# Substitutions in a minibinder against a GFA family protein

The target is a GFA family protein from Pseudomonadota.

Target sequence: MSYLQEGGCFCRNVRYKIKGEPVLQLFCFCSDCRMITGSDAWPGFMVRSSDFLCSLGIPKIYKKVSSEGRTVKQHFCKNCGSNLWGETEFGLISVGAGTLDNPDIFNPSNKVFTSGVPHWARVPENLESL

Starting binder sequence: GNKMKKIIGLKLTNGGTLEIFTENDELYLKVNGKIIKSPLTPDEMIEELKKTLIEKDIKKLLILQIQNIHKASKKARKKEIYVMKAIVELR

Structure prediction before any mutation:
């Protein structure tokens, strides 16, 4: 039992632990991510569900369904509103990197859905789109 | 029945190609232009992908899955999800 990273919401009512290395680290600029965050992108620190544990509290869940029928269960704190992680249907948990206790571990290598961003979006030039 | 539809295509790190197709709710795998085995069960697809993909290719496949705008039938999508769950667990 070895958890390498921890994080949680602003009020600390919801906490999580992560073991092992992330599978992917990326920025998602899709309109759903823009709308759910109120920002230009979701900074996804993505781990296998087997490496993720909600260690304290009970987050609220909003189920997003794309036009393609894919679902993401967005977890957020009902008390302070922090968006915490998205749970995909294929066993990948996308943790919002800003909620990590040590946010400097976030080292994204990719960006996705950059073609339709608003003009003010801060799209990193040095990341691969695939 | 349904016509063959490509649901994922990527360039492999070694320069080759990998494509996953669906037809009549079955999954097909094409590597370097050749169908490997036809059709594949989800478990057979997982085993073929383990043999074909290195870690960098797995990451590409996962990113394409996140970006996936191509739609398979409900039955083929369930098989695809089952396959991708297993691929996520590879190290």
């Amino acid at each position: 039992m070895s958890y390498l990273q921890e994080g949680g919401c602003f009020c600390r009512n919801v906490r999580y632990k992560i073991k092992g290395e992330p599978v992917l680290q990326l920025f998602c600029f899709c309109s759903d991510c823009r709308m759910i965050t109120g920002s230009d992108a979701w900074p996804g620190f993505m781990v296998r569900s087997s490496d993720f544990l909600c260690s304290l509290g009970i987050p609220k869940i909003y189920k997003k369904v794309s036009s393609e029928g894919r679902t993401v269960k967005q977890h957020f704190c009902k008390n302070c509103g922090s968006n915490l992680w998205g749970e995909t249907e294929f066993g990948l948990i996308s943790v919002g990197a800003g909620t990590l206790d040590n946010p400097d571990i976030f080292n994204p290598s990719n960006k996705v859905f950059t073609s339709g961003v608003p003009h003010w979006a801060r799209v990193p030039e040095n990341l691969e789109s695939l | 029945g349904n016509k063959m539809k490509k649901i994922i295509g990527l360039k492999l790190t070694n320069g080759g190609t990998l494509e996953i197709f669906t037809e009549n709710d079955e999954l097909y795998l094409k590597v370097n232009g050749k169908i490997i085995k036809s059709p594949l069960t989800p478990d057979e697809m997982i085993e073929e992908l383990k043999k074909t993909l290195i870690e960098k290719d797995i990451k590409k496949l996962l990113i394409l899955q996140i970006q996936n705008i191509h739609k398979a039938s409900k039955k083929a999508r369930k098989k695809e999800i089952y396959v991708m769950k297993a691929i996520v667990e590879l190290r």

All structures and binding effects here are computed, and only experiments could confirm them.

## K60R+I63F

What is K60R+I63F predicted to do to binding? It weakens binding, so the starting design remains the incumbent, the best design so far.

Binder I63 rests against target L24, N110 and L130, whereas F63 meets L26, V112 and F113 in a shifted pose. R60 gains a closer contact with target L130, but binder Q67, I81 and E89 lose contacts. The ring may be too bulky for the original site, though R60 could share the blame.

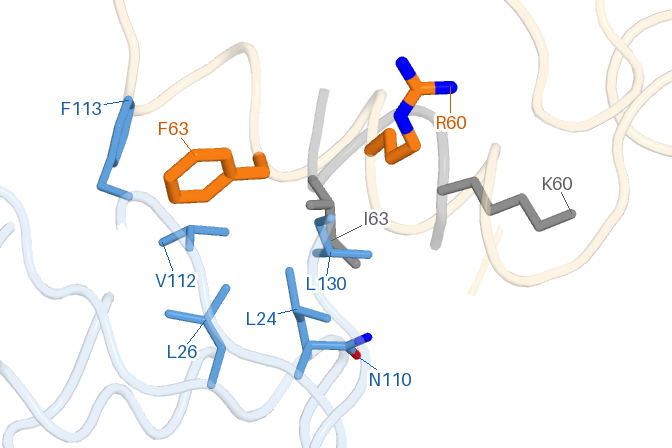
I63F and K60R, with old side chains gray, new ones orange, and target L24, L26, N110, V112, F113 and L130 blue. Only one of the repeated predictions is pictured each time, with dashes for its possible hydrogen bonds; a bond that most other predictions lack is treated as absent in the text.

## Q67Y+E89K

Is the predicted effect of Q67Y+E89K on affinity positive, negative, or null? Negative.

Binder position 67 trades target V112 for F113 and L130. Binder E89 lies against target R48 and hydrogen-bonds to S50, while K89 finds no lasting partner. A positive charge near that arginine is plausibly unfavorable, but neither substitution is tested alone.

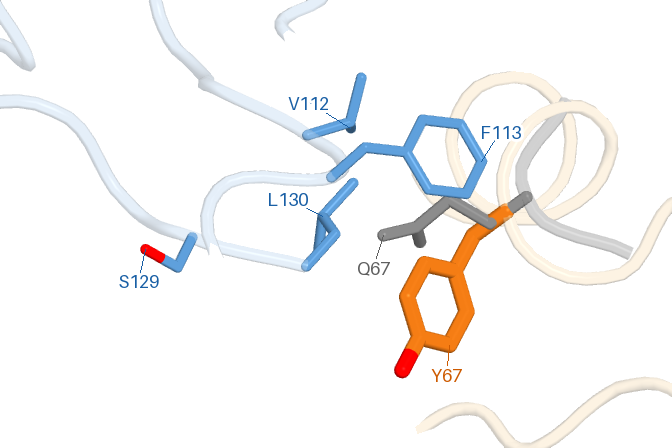
Q67Y with target V112, F113, S129 and L130.

## Q65F+I69Q

Is the Q65F+I69Q variant predicted to enhance binding to the target? Yes, greatly, and it becomes the incumbent.

Binder Q65 already touches target F90. F65 keeps that contact, leans on target R70 and hydrogen-bonds to it through its own backbone. Q69 retains the isoleucine's contact with target E68 and adds F113, while binder I66 now reaches target F90. Pairing two aromatic rings probably buries more nonpolar surface, and glutamine may suit the charged E68, but this variant cannot divide the credit.

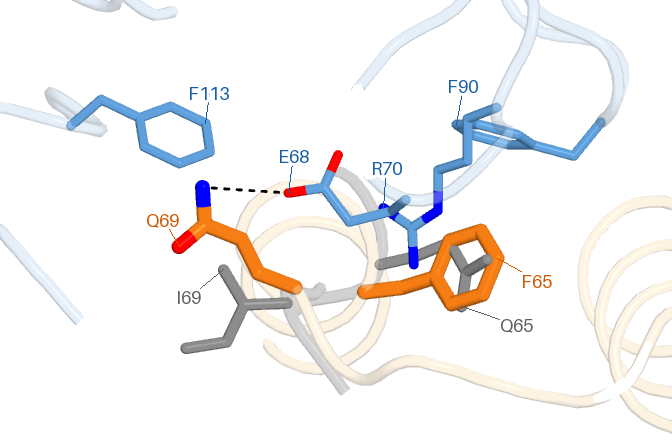
Q65F and I69Q with target E68, R70, F90 and F113.

## K60F+F65Q

Is the binder expected to bind better with K60F+F65Q? No, far worse.

Binder position 60 touches target L130 as either lysine or phenylalanine. Restoring glutamine at 65, however, removes its contacts with target R70 and F90. The pose shifts, and binder I66 also leaves F90. Losing the ring at 65 is the likelier cause, although F60 may contribute.

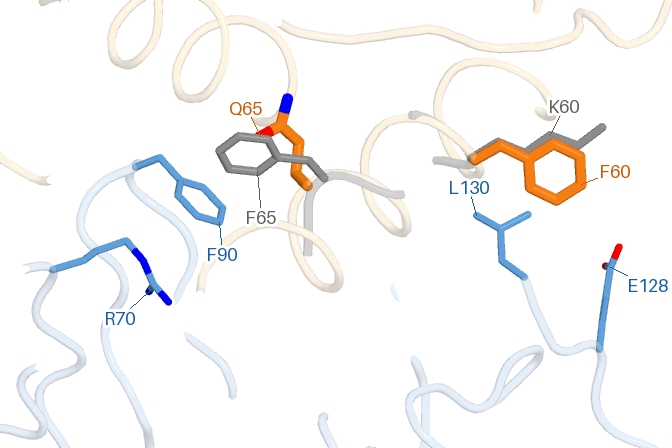
F65Q and K60F with target R70, F90, E128 and L130.

## R77K+E89Q

In predicted binding, is R77K+E89Q an improvement or a regression over the incumbent? A regression.

Binder K77 keeps the arginine's hydrogen bond to the backbone of target E68 and adds a salt bridge there, but gives up G69. Q89 loses the glutamate's hydrogen bond to target S50 and only grazes R48, S50 and G91. The new salt bridge apparently fails to offset these losses.

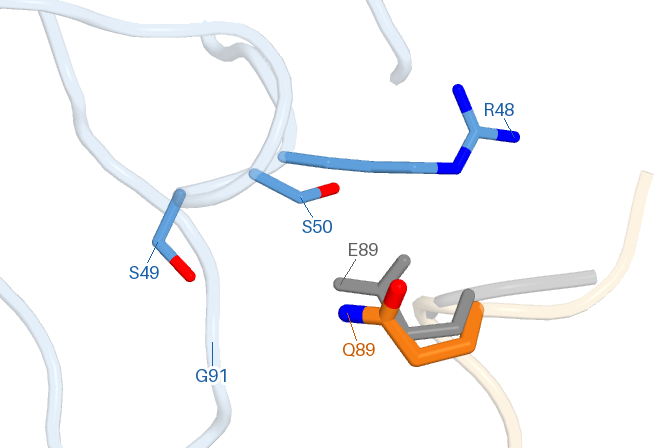
E89Q with target R48, S49, S50 and G91.

## E80L

What does E80L do to modelled binding? It strengthens binding, and L80 joins F65 and Q69 in the incumbent.

Neither residue at binder position 80, in the third helix, holds a contact with the target. Elsewhere, binder I66 exchanges target M46 for F113, and Q69 takes over target R70 from F65. These changes do not clearly explain the gain. Leucine favors helices and might help the binder's own packing.

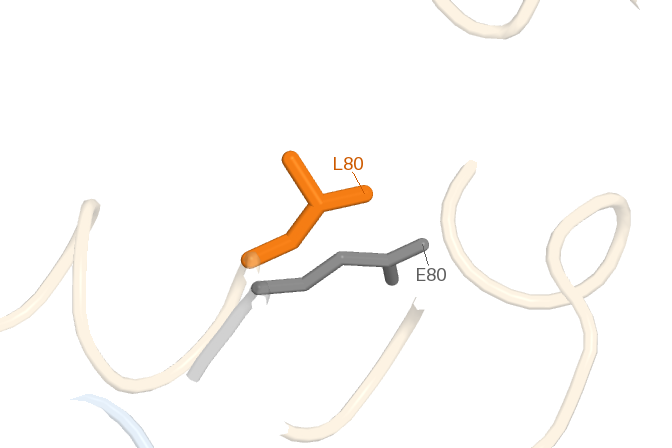
E80L, with no target residue near enough to show.

## K85N

Is the computed effect of K85N on affinity positive, negative, or null? Essentially null, so the incumbent keeps K85.

Like lysine, binder N85 lies against target F90, and its amide adds hydrogen bonds to the backbone of target E89 and G91. Binder I81 meanwhile loses contact with F90, so the polar gain and the packing loss may cancel.

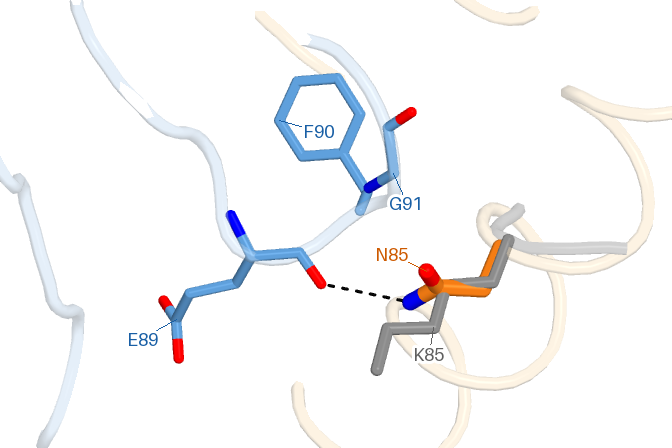
K85N with target E89, F90 and G91.

## I66F+R91Y

Does the I66F+R91Y variant enhance predicted binding? No, it reduces binding.

Binder F66 adds target R70 and V112 to the isoleucine's partners, F90 and F113. At the binder's end, Y91 forms a backbone hydrogen bond to target R48, but neighboring L90 loses its own. Replacing R91 also removes a salt bridge with target D51, which may outweigh the relief of repulsion from R48. Crowding by F66 is another possibility.

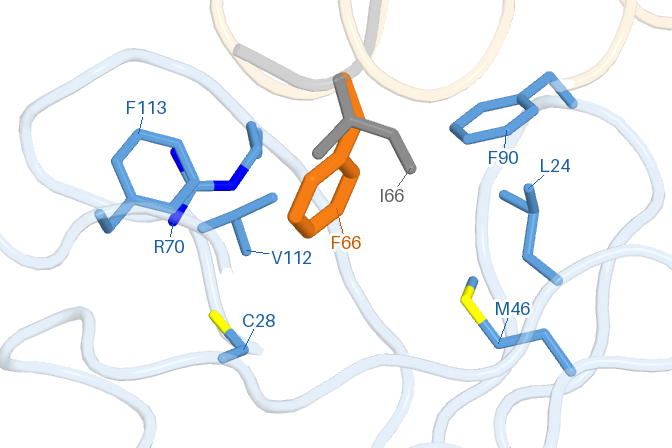
I66F with target L24, C28, M46, R70, F90, V112 and F113.

## K6R+N24D

Is the binder predicted to bind better with K6R+N24D? No, about the same, and the incumbent stands.

Binder position 6 sits in the first strand and 24 in a loop. Neither engages the target before or after, which probably explains the lack of effect.

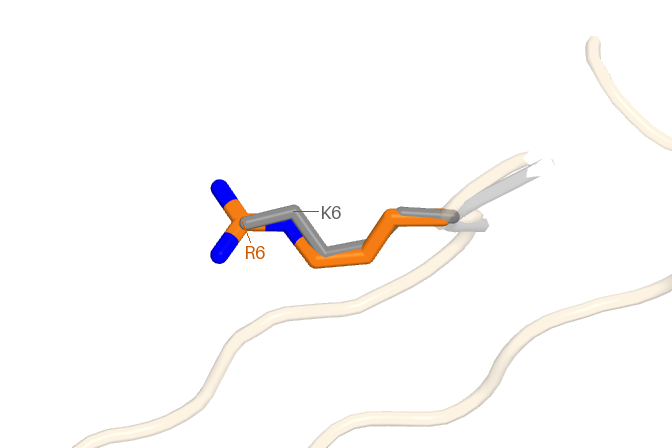
K6R, with no target residue within drawing range.

## F65Q+K85L

In modelled binding, is F65Q+K85L an improvement or a regression over the incumbent? A large regression.

Binder F65 and K85 both press on target F90 in the incumbent. The variant cannot be placed reliably on the target, so its contacts are unknown. The result echoes the earlier variant containing F65Q, though L85 may add to the damage.

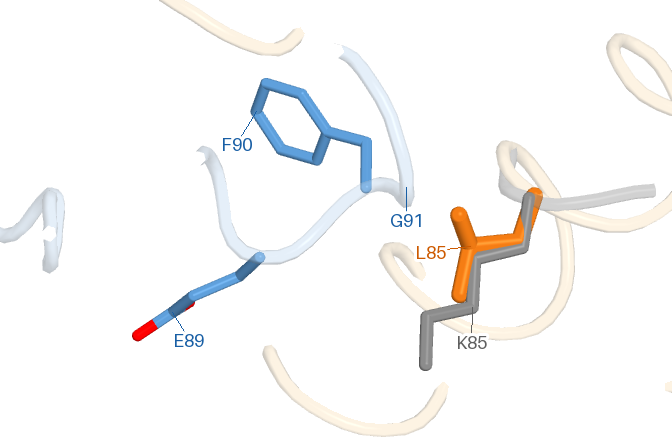
K85L with target E89, F90 and G91.

## H70L+K85E

What is H70L+K85E expected to do to binding? It weakens binding.

Binder H70 sits against target E68, whereas L70 merely brushes E68 and R70. E85 preserves the lysine's contact with target F90 but brings a negative charge toward the loop bearing target E89. Repulsion there, the loss of histidine, or both could be responsible.

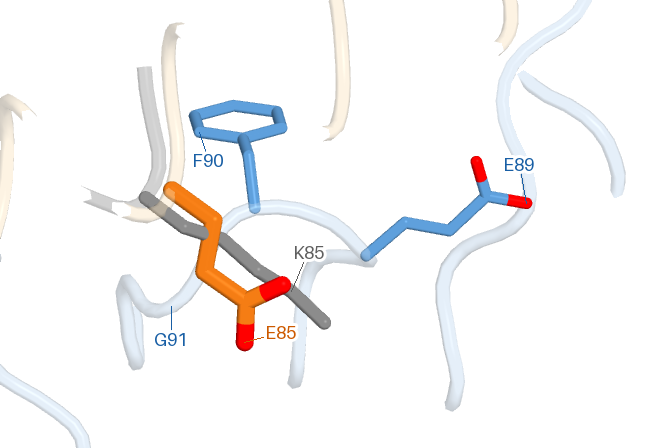
K85E with target E89, F90 and G91.

## F65I+I66Q

Is the predicted effect of F65I+I66Q on affinity positive, negative, or null? Strongly negative.

The binder adopts a different pose. I65 has no stable partner where F65 had target F90, and position 66 leaves target F90 and F113 for L130. Removing the ring while making its neighbor polar probably dismantles the hydrophobic patch that orients the second helix.

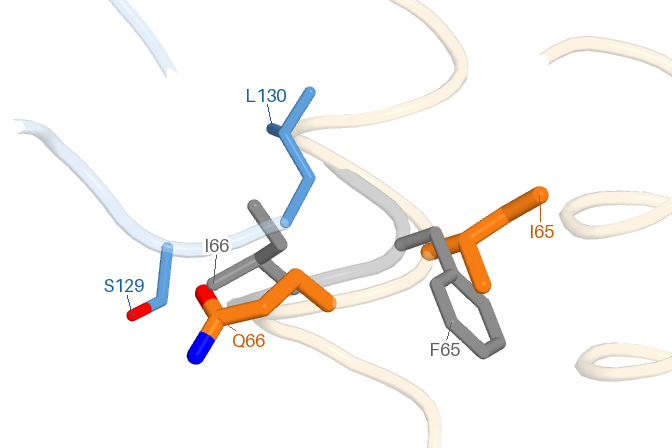
I66Q and F65I with target S129 and L130, the old binder overlaid on the new pose.

## I63M

Does the I63M variant enhance computed binding? No, it reduces binding.

Binder M63 touches the same target residues as isoleucine, L24, N110 and L130, so the contacts do not explain the loss. The branched, less flexible isoleucine may fit more snugly and give up less freedom on binding.

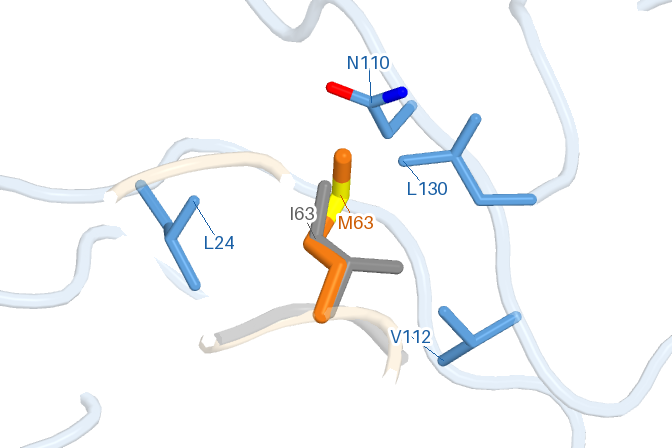
I63M with target L24, N110, V112 and L130.

## F65S

Is the binder expected to bind better with F65S? No, worse.

Binder S65 still touches target F90, and binder Q69 and M84 now reach it too. This single substitution shows that position 65 matters in its own right. A small polar side chain presumably cannot cover F90 as a phenyl ring does, even with help from other residues.

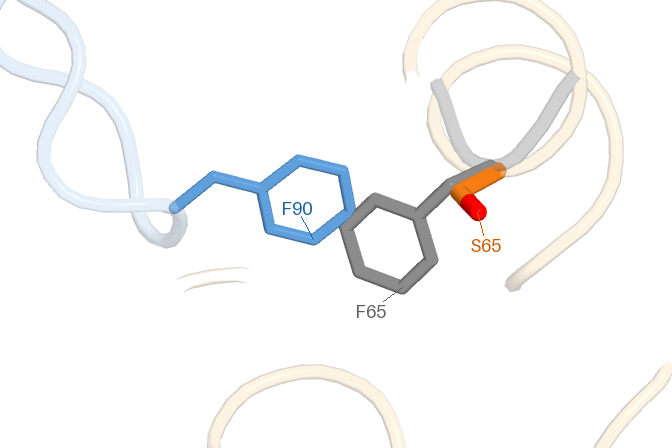
F65S with target F90.

## N24D+I36S

In predicted binding, is N24D+I36S an improvement or a regression over the incumbent? Neither; it performs on par and is not carried forward.

Both positions lie in binder loops and make no persistent target contact in either form. The added charge and the smaller side chain seem to leave the interface undisturbed.

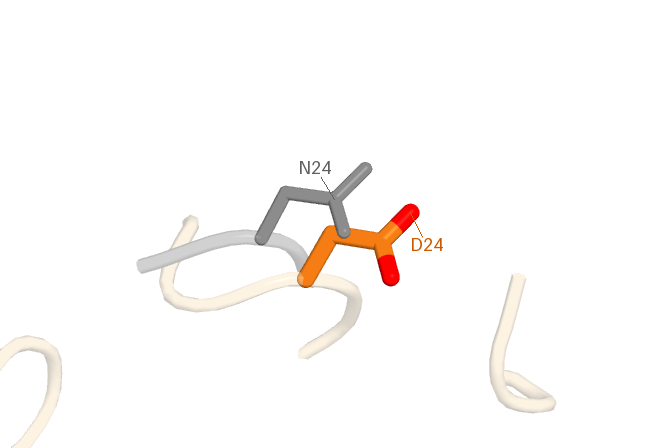
N24D, with no target residue close enough to appear.

## K60Y+V88F

What does K60Y+V88F do to computed binding? It weakens binding sharply.

Binder Y60 keeps the lysine's contact with target L130 and adds a hydrogen bond to E128. Binder V88 nestles against target R48 and L92, whereas F88 retains the backbone hydrogen bond to R48 but turns to F90. The ring may be too large for the valine's niche, although its effect cannot be separated from that of Y60.

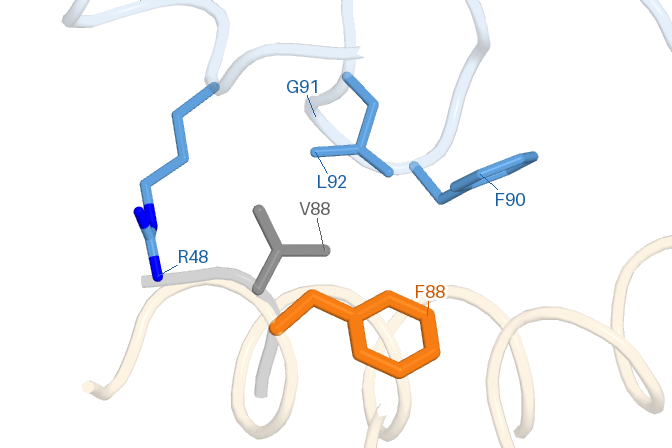
V88F with target R48, F90, G91 and L92.

## F65D+Q67W

Is the modelled effect of F65D+Q67W on affinity positive, negative, or null? Strongly negative.

Unlike phenylalanine, binder D65 hardly reaches target F90. W67 keeps target F113 but loses the glutamine's contact with V112 and its hydrogen bond to the L130 backbone. Binder K60 and L64 also let go of L130. A carboxylate facing a nonpolar ring and a bulky indole replacing an amide could both be costly.

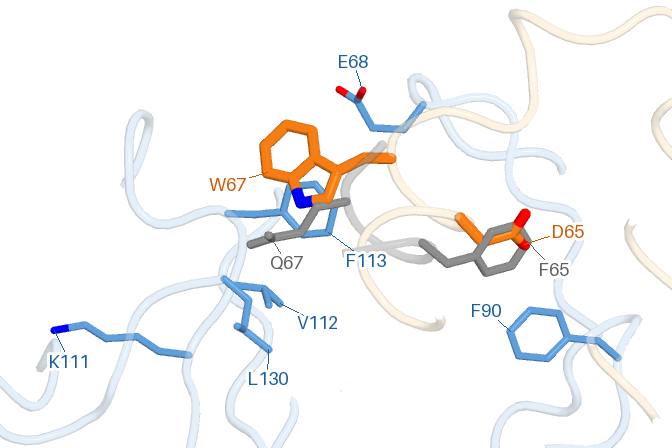
Q67W and F65D with target E68, F90, K111, V112, F113 and L130.

## Q65F+I69Q+E80L

The best design overall carries Q65F+I69Q+E80L. It is predicted to bind far better than the starting design, and its interface is modelled with confidence.

Final binder sequence: GNKMKKIIGLKLTNGGTLEIFTENDELYLKVNGKIIKSPLTPDEMIEELKKTLIEKDIKKLLILFIQNQHKASKKARKKLIYVMKAIVELR

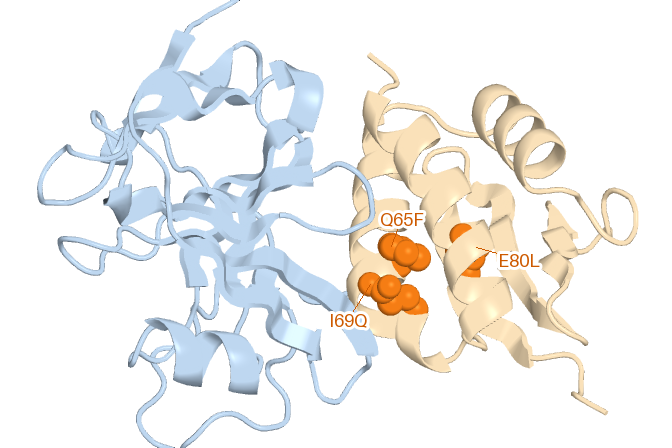
The final complex, with the target pale blue, the binder pale orange and side chains that differ from the start as orange spheres.

## What this target wants from a binder

The predictions favor hydrophobic cover for target F90, supplied by the binder's second and third helices. Phenylalanine is preferred at binder position 65, beside an I66 that spans target F90 and F113. Every variant that replaces F65 fares worse. Binder position 85 also touches F90 and accepts lysine or asparagine.

On the flanks, the predictions favor compact, branched side chains. Binder I63, against target L24, N110 and L130, outperforms methionine, and binder V88 fits against target R48 and L92. Leucine is preferred to glutamate at binder position 80 despite having no steady target contact.

The favored design also keeps polar links from binder Q67 to the target L130 backbone, binder E89 to target S50, and binder R91 to target D51. The predictions discourage breaking these links or placing aromatic rings at binder positions 63, 66, 67 and 88, although that evidence comes only from paired substitutions.